# Nanobody mutants against an archaeal HEPN domain-containing protein

Target, a HEPN domain-containing protein from Archaea: MREEIRNWIEQAKRDLKSAENSLKSEDYYLCAFMCQQAAEKGLKALIIKKEKKLIKMHDLVILGRKIGLPENLLLNCEKLSKVYIESRYGILENEPPYKKFKEKDALEFIFIAKEILEWLKKKI

Starting nanobody binder, numbered sequentially along its chain: QVQLQESGGGLVQAGGSLRLSCAASGSSVSDQNMGWYRQAPGKQRELLASIFTDGTTIYADSVKDRFTISRDNAKNTVYLQINSLKPEDTAVYYCNSRSLSDGGSLEDYWGQGTQVTVSS

Modelled complex:
């Protein structure tokens, strides 16, 4: 495995650890954000391995489709992609983005991120 | 196919403790993301704790100071130690297993549940 691919995987794991720590401190917005970041970096690692090219984007569904992610995991990627959109565009709404994330969301996103990374680990 | 059997429930006085067990067959608990849920009558099933394949754990805030999830790979069993029990902890407790099949599908299995009843 190339050093670049290994670095993306290592950073993905670190981001997931940060998500877990954020859950413990009841920072559900940060937990959700770090789950999205972990999944994105994991997907990009496999894209680099398969296509020898990094793609600059944050839409996890697009990234997942390029690497053949199973449909149930693509549906989960869709949920995580909304975190990225909400963090960038939700500030224009009636309330700050952090108020839109509850414990139930954070728990779900941790499951999603771990399952995506588990699948990617089997492919790398 | 994973099969899960919970045990260790029962009637206990407030302030007491129980250790719930979830014996698994058909796969190793170390290859599964294992979780404990509960459901009181008329309420939605809620996550209490999970232990992931990498050994990390998460807890719902409502129980994080009183409940502990653990795993014994040799016995292929997951435990939930439930301490300082209150009447509001009365519910059916369910074990859950989530994993990826070889084809990449998410597999989701549930036990039949074990009743925990906490009296005043």
């Amino acid at each position: 495995m190339r050093e670049e691919i290994r670095n993306w995987i290592e950073q993905a794991k670190r981001d997931l650890k940060s998500a877990e720590n954020s859950l413990k401190s009841e920072d559900y917005y940060l937990c959700a954000f770090m789950c999205q970041q972990a999944a994105e970096k994991g997907l990009k690692a496999l894209i680099i391995k398969k296509e020898k090219k990094l793609i600059k984007m944050h839409d996890l569904v697009i990234l997942g489709r390029k690497i053949g992610l199973p449909e149930n995991l693509l549906l989960n990627c869709e949920k995580l992609s909304k975190v990225y959109i909400e963090s960038r565009y939700g500030i224009l709404e009636n309330e700050p983005p952090y108020k839109k994330f509850k414990e139930k969301d954070a728990l779900e996103f941790i499951f999603i991120a771990k399952e995506i990374l588990e699948w990617l680990k089997k492919k790398i | 196919q994973v099969q899960l059997q919970e045990s260790g429930g029962g009637l206990v006085q407030a302030g007491g403790s129980l250790r719930l067990s979830c014996a698994a067959s058909g796969s190793s608990v170390s290859d599964q993301n294992m979780g404990w849920y509960r459901q009181a009558p008329g309420k939605q099933r809620e996550l209490l704790a999970s232990i992931f394949t990498d050994g990390t754990t998460i807890y719902a805030d409502s129980v994080k100071d009183r409940f502990t999830i653990s795993r014994d790979n040799a016995k292929n069993t997951v435990y939930l130690q439930i301490n300082s029990l209150k009447p509001e902890d009365t519910a059916v407790y369910y074990c859950n297993s989530r994993s990826l099949s070889d084809g990449g599908s998410l597999e989701d299995y549930w036990g039949q549940g074990t009743q925990v009843t906490v009296s005043s």

All structures and binding outcomes described here were computational predictions, and none was tested by experiment.

## 1. Binder position 52

The mutant carried glutamate in place of Phe52, a CDR2 residue that rested against the target's Ile110, Phe111 and Lys114. Predicted engagement of the target waned sharply relative to the parent (the best design so far, here the starting one), which was retained. No reliable binding mode emerged. A carboxylate probably could not replace an aromatic ring on this largely nonpolar patch, even with a lysine nearby.

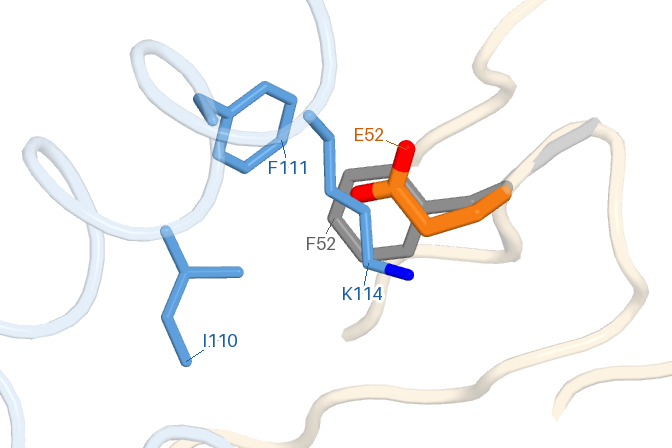
Glutamate (orange) in place of Phe52 (gray), overlaid on the parent's pose, with target Ile110, Phe111 and Lys114 (blue). Here and below, any dashes link polar atoms that lie close in one sampled model; the text counts only contacts that most of the models share.

## 2. Binder positions 33 and 100

Histidine was introduced in place of Asn33 (CDR1) and arginine in place of Leu100 (CDR3). Asn33 had grazed the target's Glu115 and Glu118, while Leu100 lay against Glu118 and Trp119. Together, the mutations greatly reduced predicted binding and were discarded. The mutant could not be placed with confidence. Crowding at position 33 or loss of a compact nonpolar group at 100 could have been responsible.

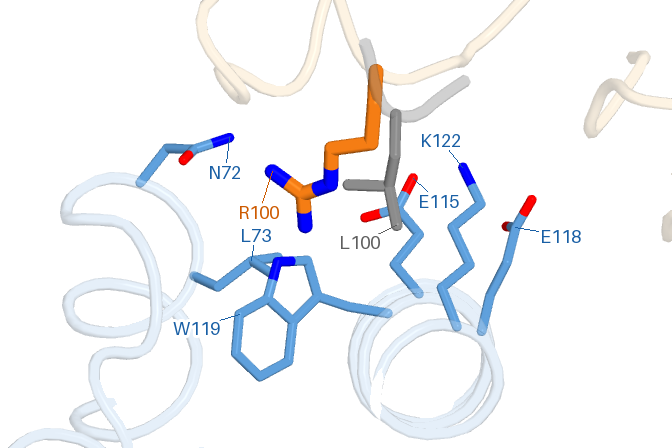
Arginine in place of Leu100, overlaid on the parent's pose, near target Glu115, Glu118 and Trp119.

## 3. Binder positions 105 and 108

This CDR3 mutant had asparagine in place of Ser105, which brushed the target's Asn72, and serine in place of Asp108, which had no persistent target contact. With both included, the binder was predicted to outbind the parent, and it became the new parent. Asn105 still only brushed Asn72, and Ser108 remained uninvolved. The contacts did not explain the gain, and neither mutation could be credited alone.

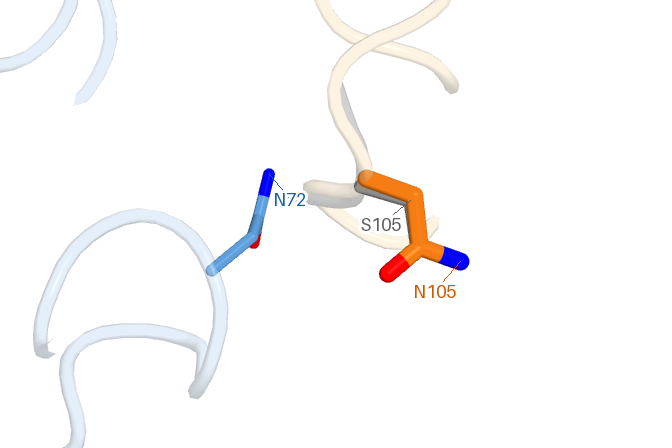
Asparagine in place of Ser105, beside target Asn72.

## 4. Binder positions 58 and 100

The mutations were tryptophan in place of Ile58 (CDR2) and tyrosine in place of Leu100. Ile58 had nestled against the target's Leu23, Leu107 and Ile110, and Leu100 against Glu118 and Trp119. The mutant lost much of its predicted affinity and was set aside. Its position on the target was uncertain. Either aromatic ring may have been too bulky for a site that had held an aliphatic side chain.

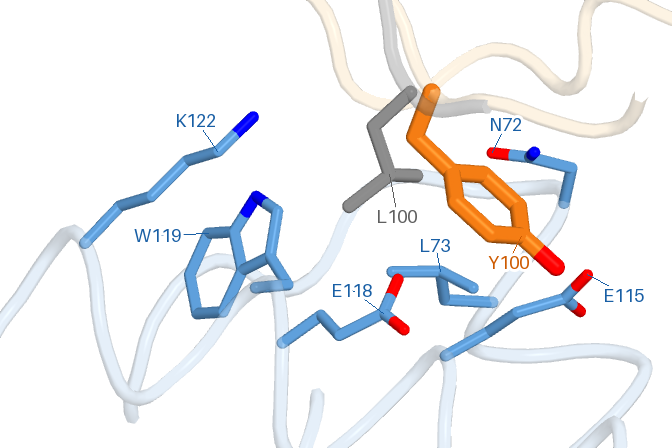
Tyrosine in place of Leu100, overlaid on the parent's pose, near target Glu115, Glu118 and Trp119.

## 5. Binder position 102

Arginine was tried in place of Asp102, a CDR3 residue with no lasting target contact in this parent. Modelled binding held roughly steady, and the parent was kept. Arg102 also found no stable partner, which probably explained why reversing the charge mattered so little.

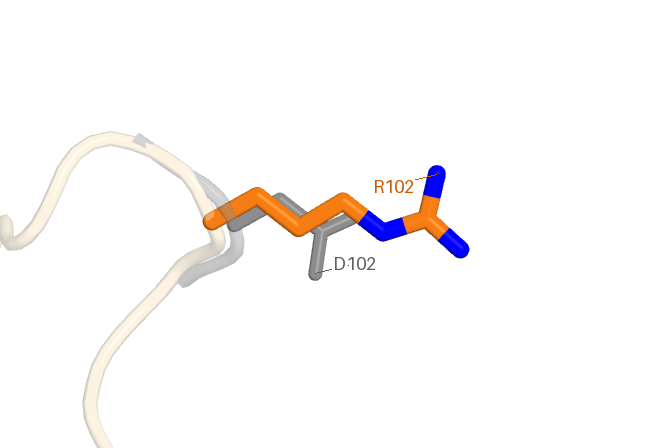
Arginine in place of Asp102, with no target residue close enough to be drawn.

## 6. Binder position 33

Tyrosine was put in place of Asn33, which in the current parent formed a hydrogen bond with the target's Glu118. In terms of predicted binding, this was a long step backward, and asparagine was retained. No dependable complex was obtained. As with the earlier histidine, a ring may have been too large for a position suited to a small hydrogen-bond donor.

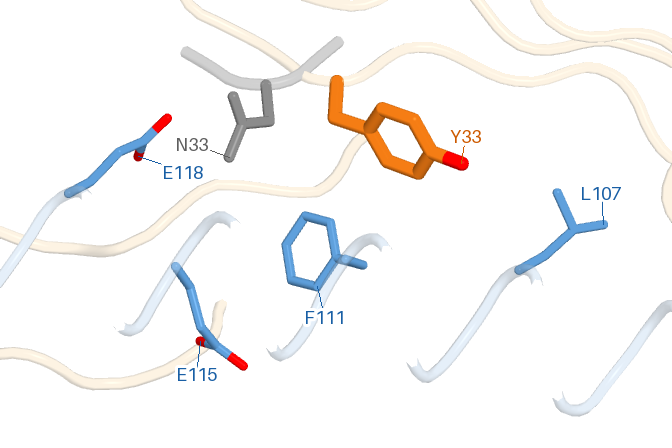
Tyrosine in place of Asn33, with target Leu107, Phe111, Glu115 and Glu118.

## 7. Binder position 98

The mutant carried glycine in place of Arg98, a CDR3 residue that lay against the target's Phe111 and formed a salt bridge with Glu115. Computed engagement of the target fell steeply, so the parent stayed. The model gave no trustworthy pose. Glycine could supply neither the packing surface nor the positive charge of arginine, and it may also have loosened the loop.

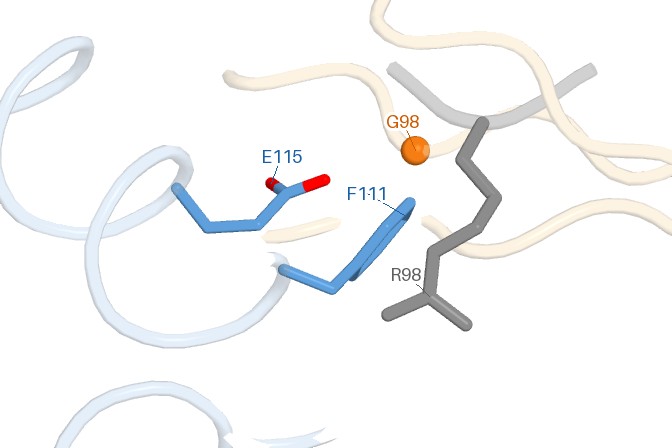
Glycine in place of Arg98, with target Phe111 and Glu115.

## 8. Binder positions 54 and 56

Serine was introduced in place of both Asp54 and Thr56 in CDR2. Both had engaged the target's Lys114, Asp54 through a salt bridge and Thr56 through a hydrogen bond. The pair markedly weakened predicted binding and was not carried forward. The binding mode was left unresolved. Since serine preserves threonine's hydroxyl but not aspartate's charge, loss of the salt bridge was the likelier cause, although this mutant could not separate the two.

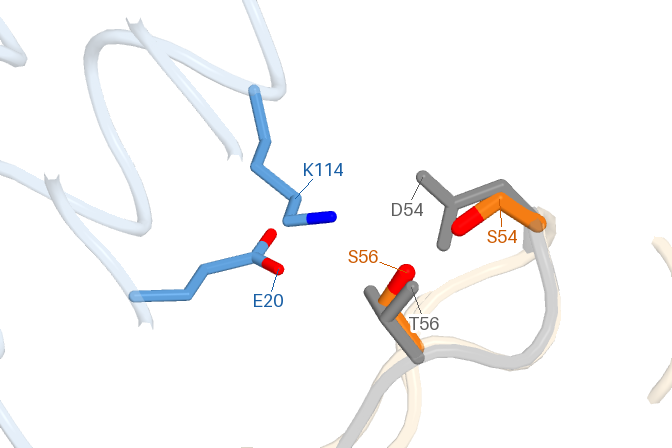
Serines in place of Asp54 and Thr56, overlaid on the parent's pose, with target Glu20 and Lys114.

## 9. Binder position 100

Isoleucine was put in place of Leu100, which contacted the target's Glu118 and Trp119. With this mutation, the binder was expected to outperform the parent, and it was adopted as the new parent. Ile100 kept the Trp119 contact, exchanged Glu118 for Leu73 and Glu115, and made a backbone hydrogen bond with the target's Lys122. Branching at the β-carbon may have seated the loop better while preserving its nonpolar character.

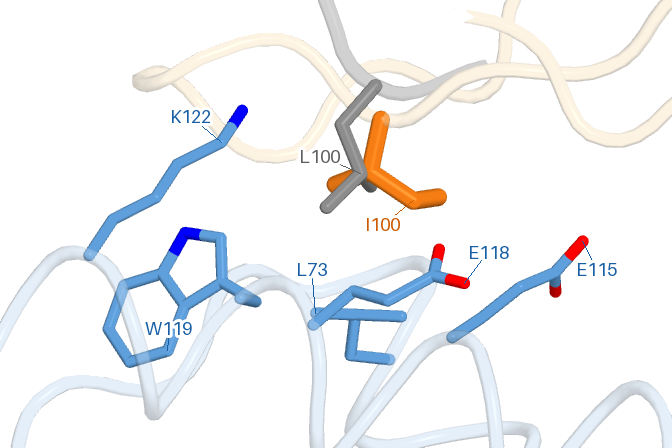
Isoleucine in place of Leu100, with target Leu73, Glu115, Glu118, Trp119 and Lys122.

## 10. Binder position 102

Arginine was again introduced in place of Asp102, which now formed a salt bridge with the target's Lys122 and a backbone hydrogen bond with Trp119. The mutant kept approximately the same predicted affinity, and the parent was unchanged. Arg102 retained neither interaction and made no stable new one. These contacts thus appeared dispensable, perhaps because solvent-exposed polar pairs contribute little.

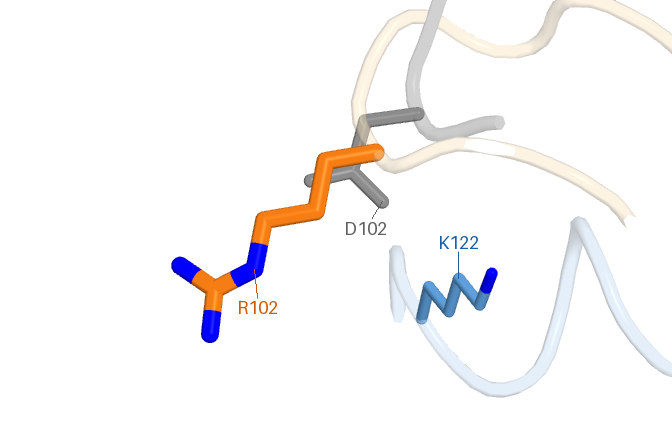
Arginine in place of Asp102, near target Lys122.

## 11. Binder position 56

Serine was tried alone in place of Thr56, a hydrogen-bond partner of the target's Lys114. Binding rose, according to the model, and this mutant became the parent. Ser56 kept the bond to Lys114 and added one to the target's Glu20. Removing the methyl group may have freed the hydroxyl to reach both. The result also pointed to loss of Asp54 as the problem in mutant 8, though that mutant had a different parent.

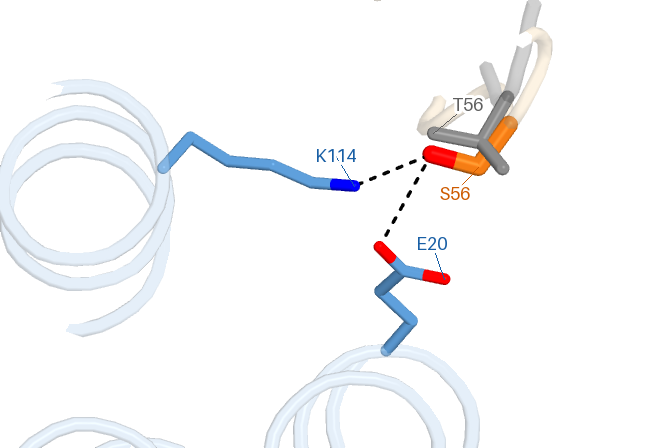
Serine in place of Thr56, with target Glu20 and Lys114.

## 12. Binder positions 54 and 103

The mutant had glutamate in place of Asp54 and alanine in place of Gly103 (CDR3). Asp54 had formed a salt bridge with the target's Lys114 while sitting near the like-charged Glu20, and Gly103 had skimmed Pro70 and Trp119. For predicted binding, the pair was neither a gain nor a loss, and it was not adopted. Glu54 preserved the salt bridge but lay near the target's Glu118 as well as Glu20, while Ala103 skimmed only Pro70. Keeping the negative charge seemed to matter more than side-chain length at position 54.

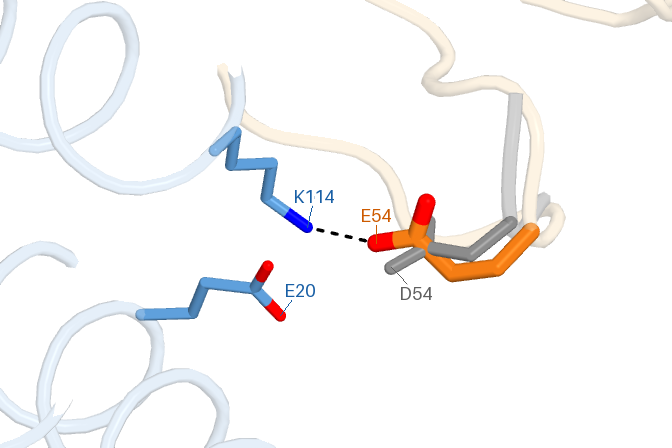
Glutamate in place of Asp54, with target Glu20 and Lys114.

## 13. Binder positions 98 and 100

Threonine was introduced in place of Arg98 and glycine in place of Ile100. Arg98 had touched the target's Phe111 and paired with Glu115; Ile100 had lain against Glu115 and Trp119, its backbone bonded to Lys122. Predicted engagement of the target diminished drastically, and both mutations were rejected. No convincing placement was found. The mutant probably lacked too much CDR3 contact surface and charge, but the share of each mutation was unknown.

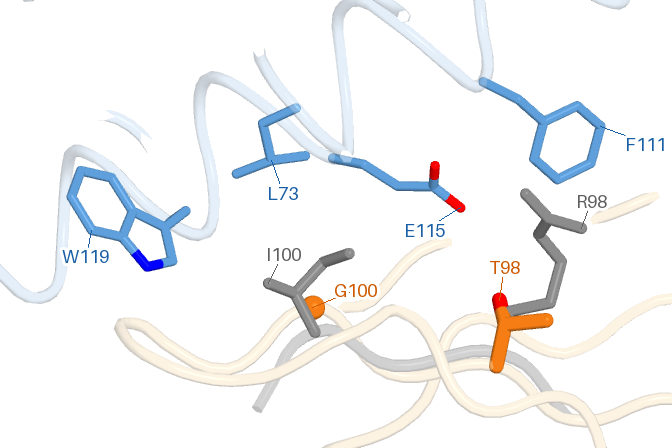
Threonine in place of Arg98 and glycine in place of Ile100, overlaid on the parent's pose, with target Phe111, Glu115 and Trp119.

## 14. Binder position 58

Tyrosine was put in place of Ile58, which in this parent sat against the target's Leu23 and Ile110. The mutation severely reduced modelled binding, so isoleucine stayed. The mutant had no well-defined pose. Taken with the tryptophan in mutant 4, this suggested that the nonpolar site had too little room for a large aromatic ring.

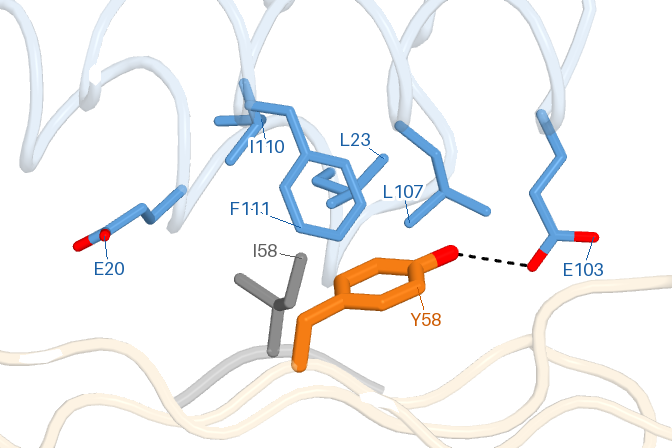
Tyrosine in place of Ile58, with target residues including Leu23, Leu107 and Ile110.

## 15. Binder position 53

The mutation was proline in place of Thr53, a CDR2 residue hydrogen-bonded to the target's Glu118. With proline included, the binder was predicted to fall far short of the parent, which was kept. Pro53 made no sustained target contact. Binder Phe52 lost its contact with target Ile110, binder Ile58 gained one with Phe111, and binder Asp54 no longer lay near Glu20. Proline cannot donate a hydrogen bond, and its rigid ring probably also displaced CDR2.

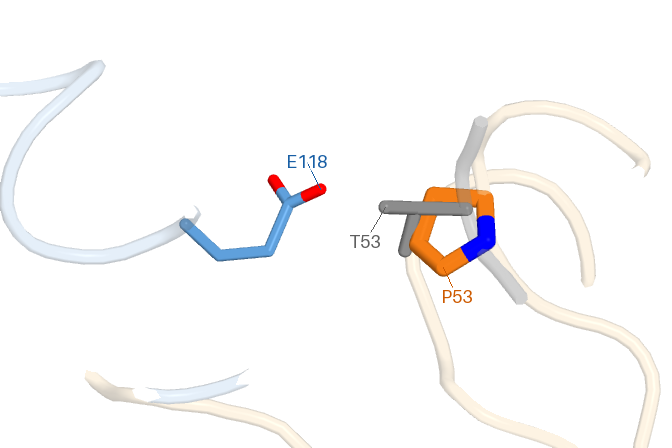
Proline in place of Thr53, near target Glu118.

## 16. Binder position 100

Valine was introduced in place of Ile100, which contacted the target's Glu115 and Trp119 and bonded through its backbone to Lys122. The mutant essentially kept its predicted affinity and did not replace the parent. Val100 preserved those interactions and also touched target Leu73, while binder Leu106 gained contact with target Asn72. A slightly smaller β-branched, nonpolar side chain apparently served equally well.

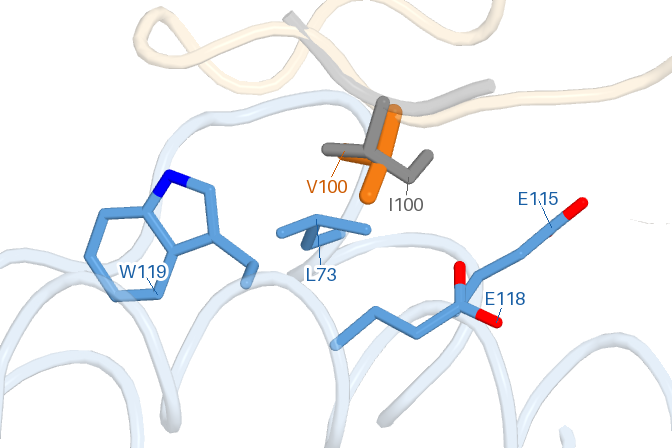
Valine in place of Ile100, with target Leu73, Glu115, Glu118 and Trp119.

## 17. Binder position 104

Aspartate was tried in place of Gly104, a CDR3 residue in glancing contact with the target's Pro70, Asn72, Leu73 and Trp119. Binding dropped in the model, and glycine was retained. Asp104 lay against Pro70, hydrogen-bonded to Trp119 and formed a salt bridge with the target's Lys123, while binder Asp102 lost its bonds to Trp119 and Lys122. Because those bonds had seemed dispensable in mutant 10, their loss was an incomplete explanation. The loop may have needed glycine's small size or backbone freedom.

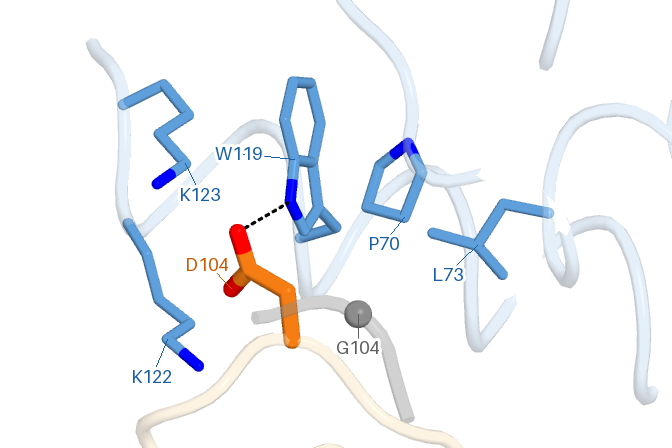
Aspartate in place of Gly104, with target Pro70, Leu73, Trp119, Lys122 and Lys123.

## 18. Binder position 100

Histidine was put in place of Ile100, the neighbor of the target's Glu115 and Trp119 and backbone partner of Lys122. In terms of predicted binding, this was a major setback, and the parent was kept. His100 touched Leu73 and Glu115 but lost both Trp119 and the bond to Lys122; elsewhere, binder Asp54 was no longer close to target Glu20. A flat, polar ring probably fitted poorly where compact aliphatic groups had been accommodated.

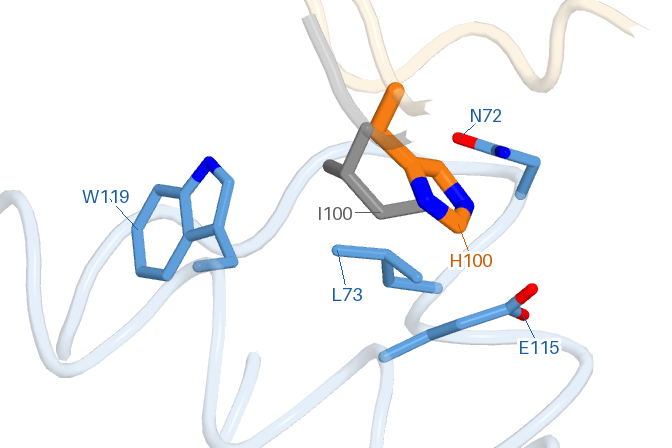
Histidine in place of Ile100, with target Asn72, Leu73, Glu115 and Trp119.

## Final design and preferences of the target

The best design was mutant 11, with serine in place of Thr56, isoleucine in place of Leu100, asparagine in place of Ser105 and serine in place of Asp108. Its interface was modelled with confidence, and it was predicted to bind far better than the starting nanobody.

Final sequence: QVQLQESGGGLVQAGGSLRLSCAASGSSVSDQNMGWYRQAPGKQRELLASIFTDGSTIYADSVKDRFTISRDNAKNTVYLQINSLKPEDTAVYYCNSRSISDGGNLESYWGQGTQVTVSS

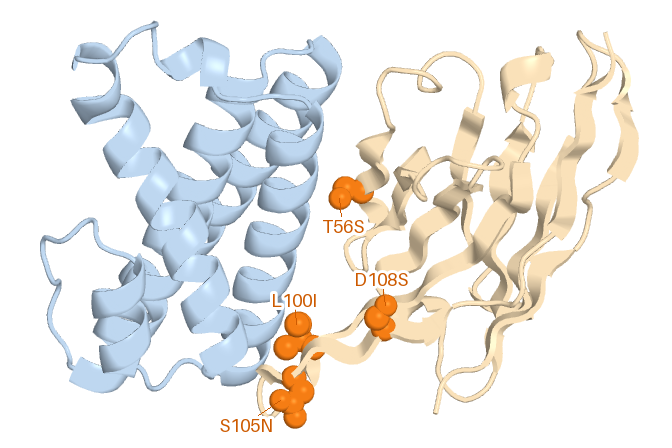
The final complex, with the target in pale blue, the binder in pale orange and the side chains that differ from the start as orange spheres.

The predictions favored nonpolar cover for the target's helical surface around Leu23, Ile110 and Phe111, supplied by the binder's Phe52 and aliphatic Ile58. At binder position 100, facing target Trp119, they favored a compact β-branched side chain, either isoleucine or valine. Binder Leu47, Ser50, Asp61 and Lys64 also contacted the target, but were never varied.

Among polar groups, the predictions favored an acid at binder position 54 and serine at 56 for the target's Lys114, with that serine also reaching Glu20. They favored arginine at 98 for target Phe111 and Glu115, and the small hydrogen-bond donors Asn33 and Thr53 for target Glu118. Binder position 102 tolerated either charge.

The changes to avoid, on these predictions, were an acid at binder position 52 or 104, bulky rings at 33, 58 or 100, proline at 53, and removal of the charge at 98 or, probably, 54.